# A minibinder against a HicB family antitoxin

The target, a bacterial HicB family antitoxin of a type II toxin-antitoxin system: MERYIGILRKTRSSDFGVEFPDLPGCFSAGSTLEEARAMASEALRLHLDGLAEDGENQPAPSDLDDVEKGLRGKRGEDFYALVEVEAEPEEQKVVRVNITLEEKLLKEIDSAASQEGMTRSGFLAEAARRSMSKARSTRPKSRARARRS

The starting design, a 67-residue minibinder: MREEAIRELERMIKSAKDESDRWIYKRMLELVKNGELSKSAVKNFIKVPKLSEDFIEDLRRLAGFLR

The site spans target strands carrying Arg9, Glu19 and Phe27, loop residues such as Ser13 and Pro24, and a helical face running from Glu35 to Asp54. The binder lays its second helix across the strands, while its third helix and the following loop reach the helical face.

All structures and binding outcomes here are computed, with nothing measured in the laboratory. Each round alters the incumbent, the best design so far, and is judged against it.

## Round 1: S20M

In complex with the target, S20M is predicted to be an affinity-enhancing change. Ser20, on the binder's second helix, forms a hydrogen bond with the backbone of target Asp15. Methionine gives this up but rests against target Asp15, Phe16, Gly17 and Ala29. Glycine and alanine leave room above a strand, and a flexible nonpolar chain probably fills it well. Nearby, binder Glu19 gains contacts with target Thr11 and the Arg12 backbone. This variant becomes the incumbent.

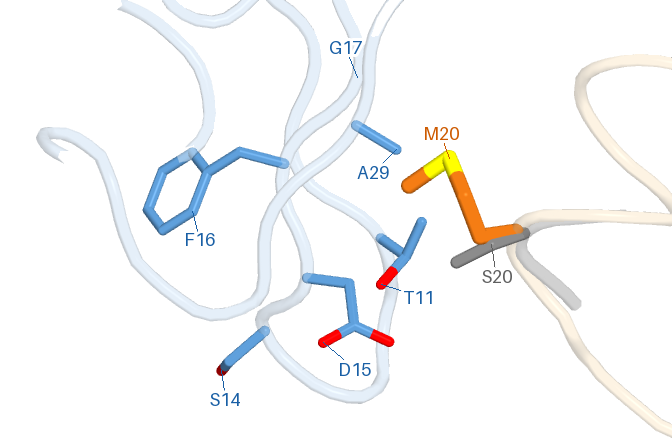
S20M near target Asp15, Phe16, Gly17 and Ala29, with the old side chain gray, the new one orange and target residues blue. In every panel, a dashed line is a polar contact in that particular model; the text goes by what most predictions agree on, which may be fewer bonds.

## Round 2: W23E + L31A

W23E + L31A is expected to leave the binder far less able to bind the target. In the incumbent's second helix, Trp23 covers target Arg9, Gly17 and Phe27, and Leu31 touches target Pro24. The variant cannot be placed on the target reliably. Both changes strip away nonpolar surface, a plausible cause, though their shares cannot be separated.

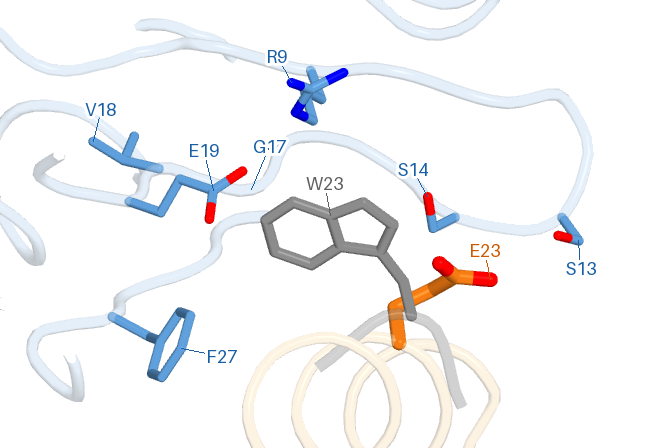
W23E near target Arg9, Gly17, Glu19 and Phe27.

## Round 3: W23F + R27E

Predicted binding is severely impaired with W23F + R27E. Of the tryptophan's partners, binder Phe23 keeps only target Arg9. One turn along the helix, binder Arg27 lies against target Phe27 and forms salt bridges with target Glu19 and Glu77. Glutamate loses those bridges and sets a negative charge beside target Glu19. Repulsion is a likely contributor, but the smaller ring may also matter.

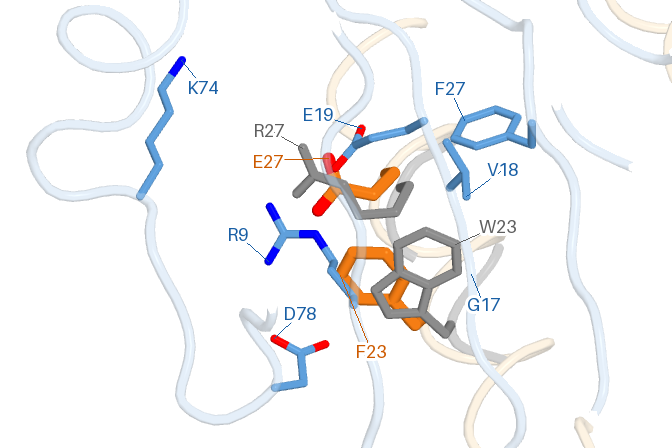
W23F + R27E near target Arg9, Gly17, Glu19 and Phe27.

## Round 4: M20W + L31F

M20W + L31F is computed to be a strongly affinity-reducing change. Binder Trp20 still reaches target Gly17 and Ala29 but loses Asp15 and Phe16, and binder Trp23 slips off target Gly17. Binder Phe31 meets target Pro24 as leucine does. A rigid ring may follow the strand less closely than methionine, although neither change is tested alone.

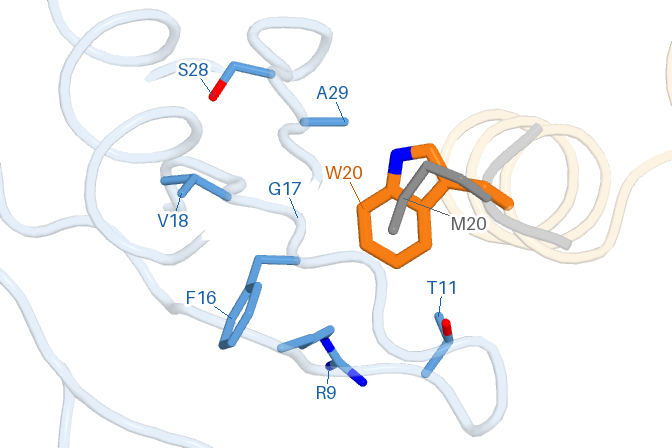
M20W near target Phe16, Gly17 and Ala29.

## Round 5: A41N

The A41N variant is predicted to be much less able to bind. Ala41, on the binder's third helix, only grazes target Pro24, Gly25 and His47. Asparagine presses against Pro24, and the other contacts hold. They do not explain so large a loss; perhaps the space suits a methyl group better than a larger amide that must shed water to enter.

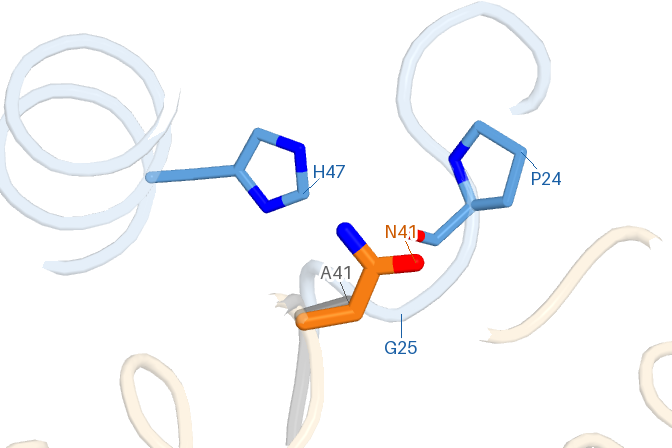
A41N near target Pro24, Gly25 and His47.

## Round 6: E19L + L31I

In predicted binding, E19L + L31I is impaired. Binder Glu19, early in the second helix, touches target Thr11 and hydrogen-bonds to Ser13 and the Arg12 backbone. Leucine merely rests on Ser13, since its side chain cannot form such bonds. Binder Ile31 keeps target Pro24 and adds Phe27, while binder Arg27 loses its bridge to target Glu77. The missing polar contacts may outweigh the added packing.

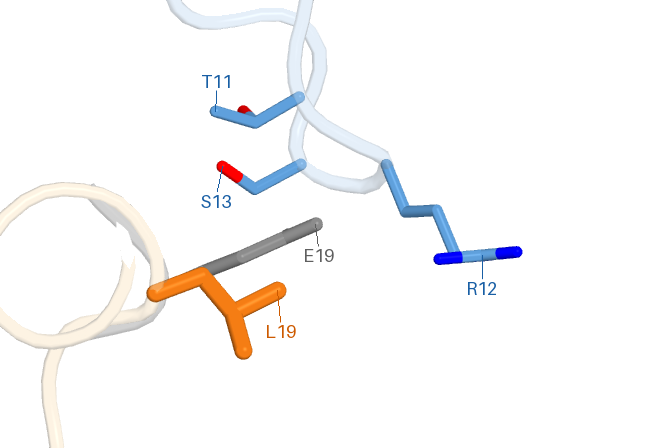
E19L near target Thr11, Arg12 and Ser13.

## Round 7: R27D + E30Y

For the modelled complex, R27D + E30Y is a sharply affinity-reducing change. Binder Asp27 still touches target Phe27, but the salt bridges are gone and it faces the like charge of target Glu19. Tyrosine at binder position 30 removes an acid near target Glu77, yet only brushes Lys74. As in round 3, charge reversal is a suspect, though again it comes with another change.

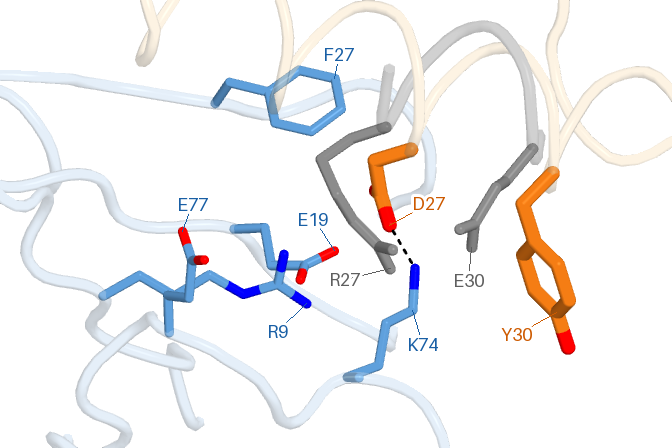
R27D + E30Y near target Glu19, Phe27, Lys74 and Glu77.

## Round 8: R27H + M28R

R27H + M28R is expected to leave the binder far less able to engage the target, and no dependable arrangement of the complex emerges. In the incumbent, Arg27 and Met28 both lie against target Phe27. Histidine is shorter than arginine and mostly uncharged, a poor substitute in a salt bridge, while arginine at position 28 brings charge to a nonpolar contact. Either could be responsible.

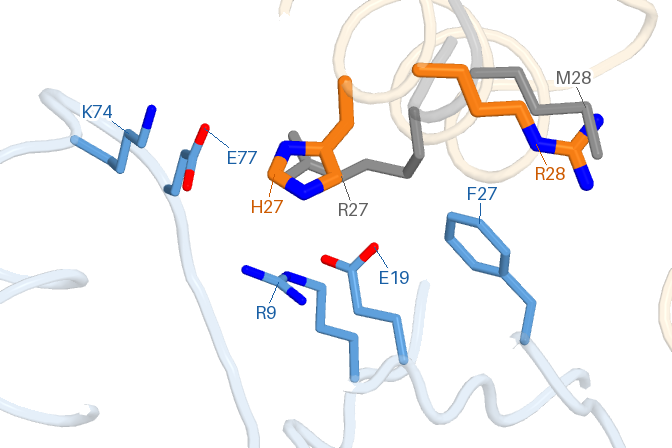
R27H + M28R near target Glu19, Phe27 and Glu77.

## Round 9: E19W

Predicted binding is impaired with E19W. Binder Trp19 lies against target Thr11 and Ser14 but loses glutamate's hydrogen bonds to Arg12 and Ser13. The bridge from binder Arg27 to target Glu77 also disappears. Because this change stands alone, it offers more direct evidence that this polar edge of the target prefers a hydrogen-bonding partner to nonpolar bulk.

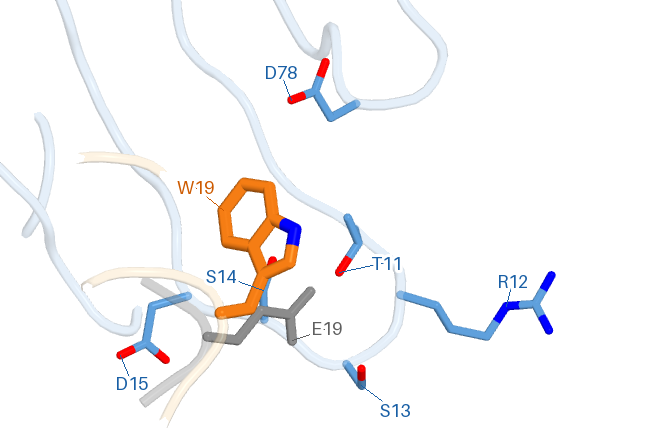
E19W near target Thr11, Arg12, Ser13 and Ser14.

## Round 10: M28I

M28I is predicted to be a strongly affinity-reducing change. Isoleucine still touches target Phe27, but the binder shifts on the target. Binder Ser40 trades its hydrogen bond to target Asp54 for contacts with His47 and Leu51, and binder Val48 leaves target Ala43. Isoleucine branches close to the backbone, so it may be unable to fit where the slender methionine does without moving the binder.

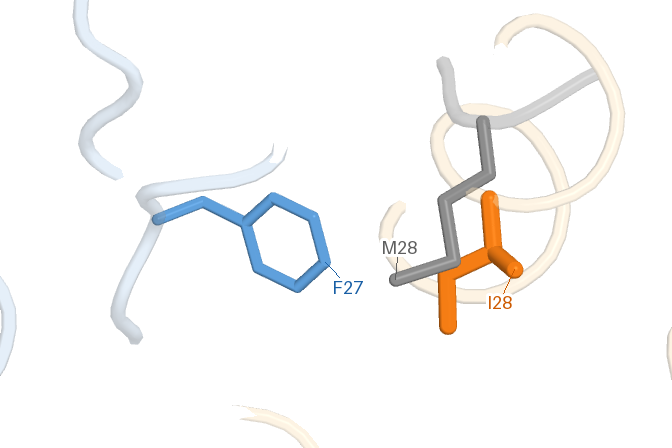
M28I beside target Phe27.

## Round 11: M28K

The M28K variant is expected to be far less able to bind, and its position on the target is uncertain. Lysine is unbranched like methionine but ends in a charge, which is probably costly to bury where binder Met28 meets target Phe27. Together with round 10, this suggests that the position needs both a suitable shape and nonpolar character.

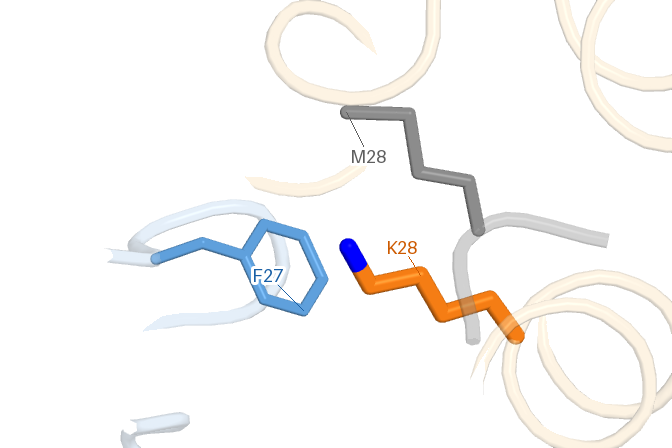
M28K beside target Phe27, with the variant laid onto the incumbent's pose.

## Round 12: E19I + I24V

In predicted binding, E19I + I24V is impaired. Binder Ile19 makes only glancing contact with target Ser13 and Asp15, without glutamate's hydrogen bonds. Binder Val24, slightly smaller than isoleucine, still meets target Phe27, while binder Met20 gains target Thr11 but loses Phe16 and Gly17. The result fits the other nonpolar changes at position 19, although valine may share the cost.

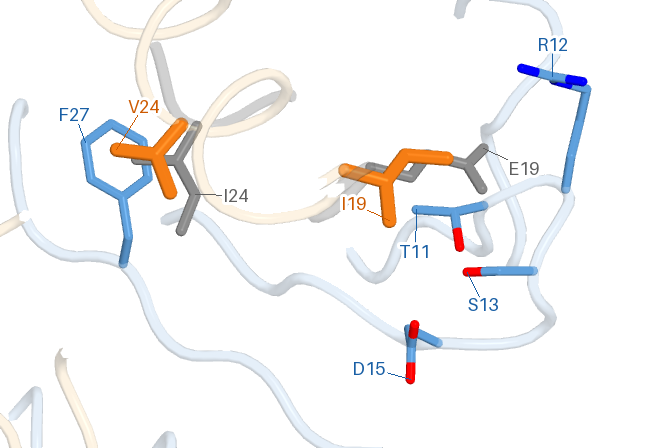
E19I + I24V near target Thr11, Ser13, Asp15 and Phe27.

## Round 13: L31V

L31V is computed to be a strongly affinity-reducing change. Binder Val31 keeps the contact with target Pro24. Elsewhere, binder Met20 gains target Thr11 and binder Arg27 loses its bridge to target Glu77. These small differences do not clearly account for the drop. Valine's shorter reach and weaker preference for helices are possible reasons.

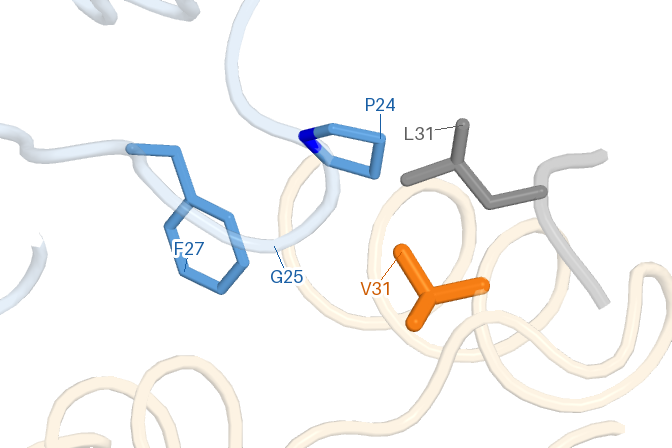
L31V near target Pro24, Gly25 and Phe27.

## Round 14: E19S + W23L

E19S + W23L is predicted to leave the binder better able to bind the target. Binder Ser19 loses glutamate's backbone hydrogen bonds but keeps the contact with target Thr11 and a hydrogen bond to Ser13. Binder Leu23 stays on target Arg9, gives up Gly17 and Phe27, and reaches Asp78. Binder Met20 adds target Thr11, and binder Leu31 adds target Phe27.

The smaller side chains may let the helix settle more closely, but neither change can take the credit alone. The bridge from binder Arg27 to target Glu77 is lost here too, so it appears dispensable. This variant becomes the incumbent.

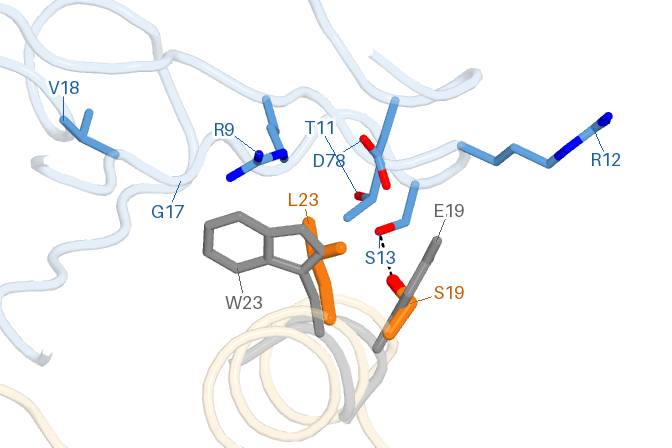
E19S + W23L near target Arg9, Thr11, Ser13 and Asp78.

## Round 15: A41N

Predicted binding is severely impaired when A41N is made in the new incumbent. Here binder Ala41 sits against target Gly25, whereas asparagine only skims Pro24, Gly25 and His47. A similar loss in two backgrounds suggests that the close approach to this target loop calls for a small side chain.

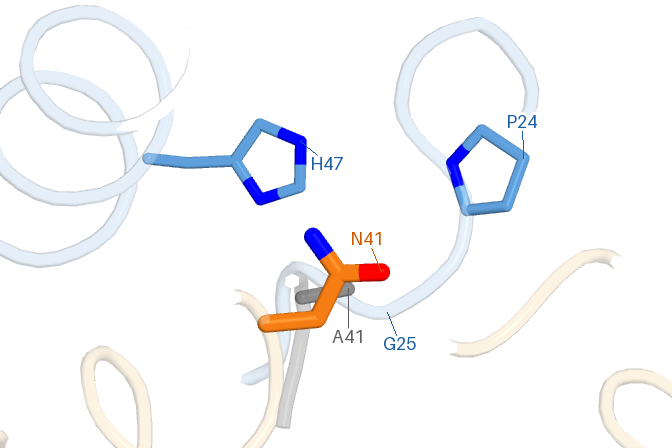
A41N near target Pro24, Gly25 and His47.

## Round 16: L23W + A41N

For the modelled complex, L23W + A41N is a sharply affinity-reducing change. The restored binder Trp23 spreads over target Arg9, Thr11, Gly17, Val18 and Phe27. Binder Asn41 hydrogen-bonds to the backbone of target Pro24, and binder Lys47 gains a salt bridge to target Glu53. However, the added contacts of binder Met20 and Leu31 from round 14 vanish. A41N alone already brings a large predicted loss, so tryptophan cannot be blamed; its broad contacts simply fail to rescue the variant.

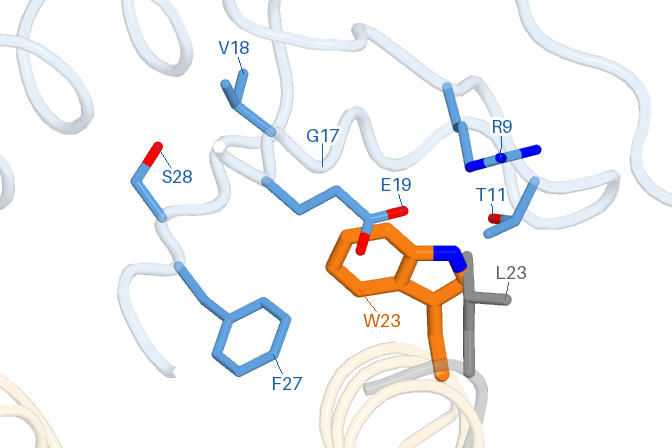
L23W near target Arg9, Thr11, Gly17, Val18 and Phe27.

## Round 17: F45W

The F45W variant is expected to be far less able to bind. Phe45, on the binder's third helix, belongs to the nonpolar cluster around target Phe27. With tryptophan, the complex has no reliable predicted arrangement. The larger ring may overfill the cluster, though there are no trustworthy contacts to confirm this.

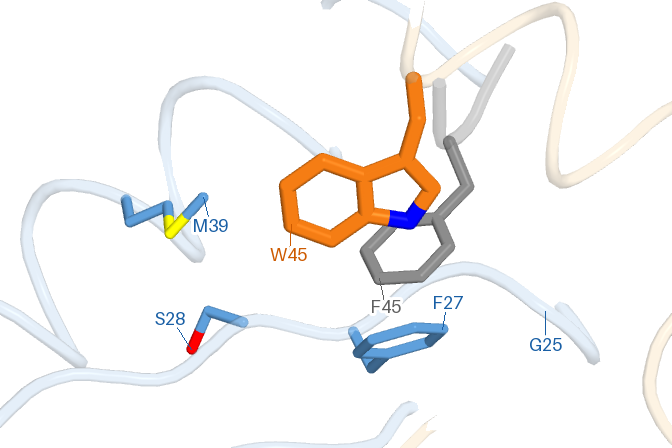
F45W near target Gly25, Phe27, Ser28 and Met39.

## The resulting design

The best design overall comes from round 14 and carries E19S + S20M + W23L. It is predicted to bind better than the starting design, and its interface is modelled with confidence.

Its sequence: MREEAIRELERMIKSAKDSMDRLIYKRMLELVKNGELSKSAVKNFIKVPKLSEDFIEDLRRLAGFLR

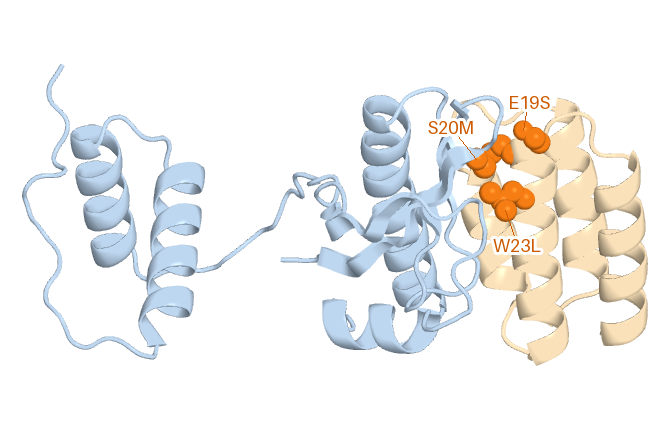
The whole final complex, with the target pale blue, the binder pale orange and the side chains that differ from the start as orange spheres.

## What the target wants from a binder

The predictions favor a closely fitted nonpolar cluster around target Phe27, supplied by binder Ile24, Met28, Leu31 and Phe45, with Leu31 also covering target Pro24. Nonpolar character alone is not enough: isoleucine at position 28, valine at 31 and tryptophan at 45 each bring a large predicted loss, as does lysine at 28. Binder position 41, against target Gly25, does better with alanine than with asparagine.

Along the target's strands, the predictions favor flexible methionine at binder position 20 and a hydrogen-bonding residue at 19 to meet target Ser13, rather than a bulky nonpolar one. Serine at 19 does well when paired with leucine at 23. Binder Arg27 is worth keeping for its salt bridge to target Glu19, and acids there are best avoided, although that evidence comes only from paired changes.

On the target's helical face, binder Ser40 bonds to Asp54, binder Lys50 pairs with Glu35, and binder Lys47, Val48 and Pro49 rest on Leu46, Ala43 and Glu42. These binder positions are never varied, so their preferences remain open.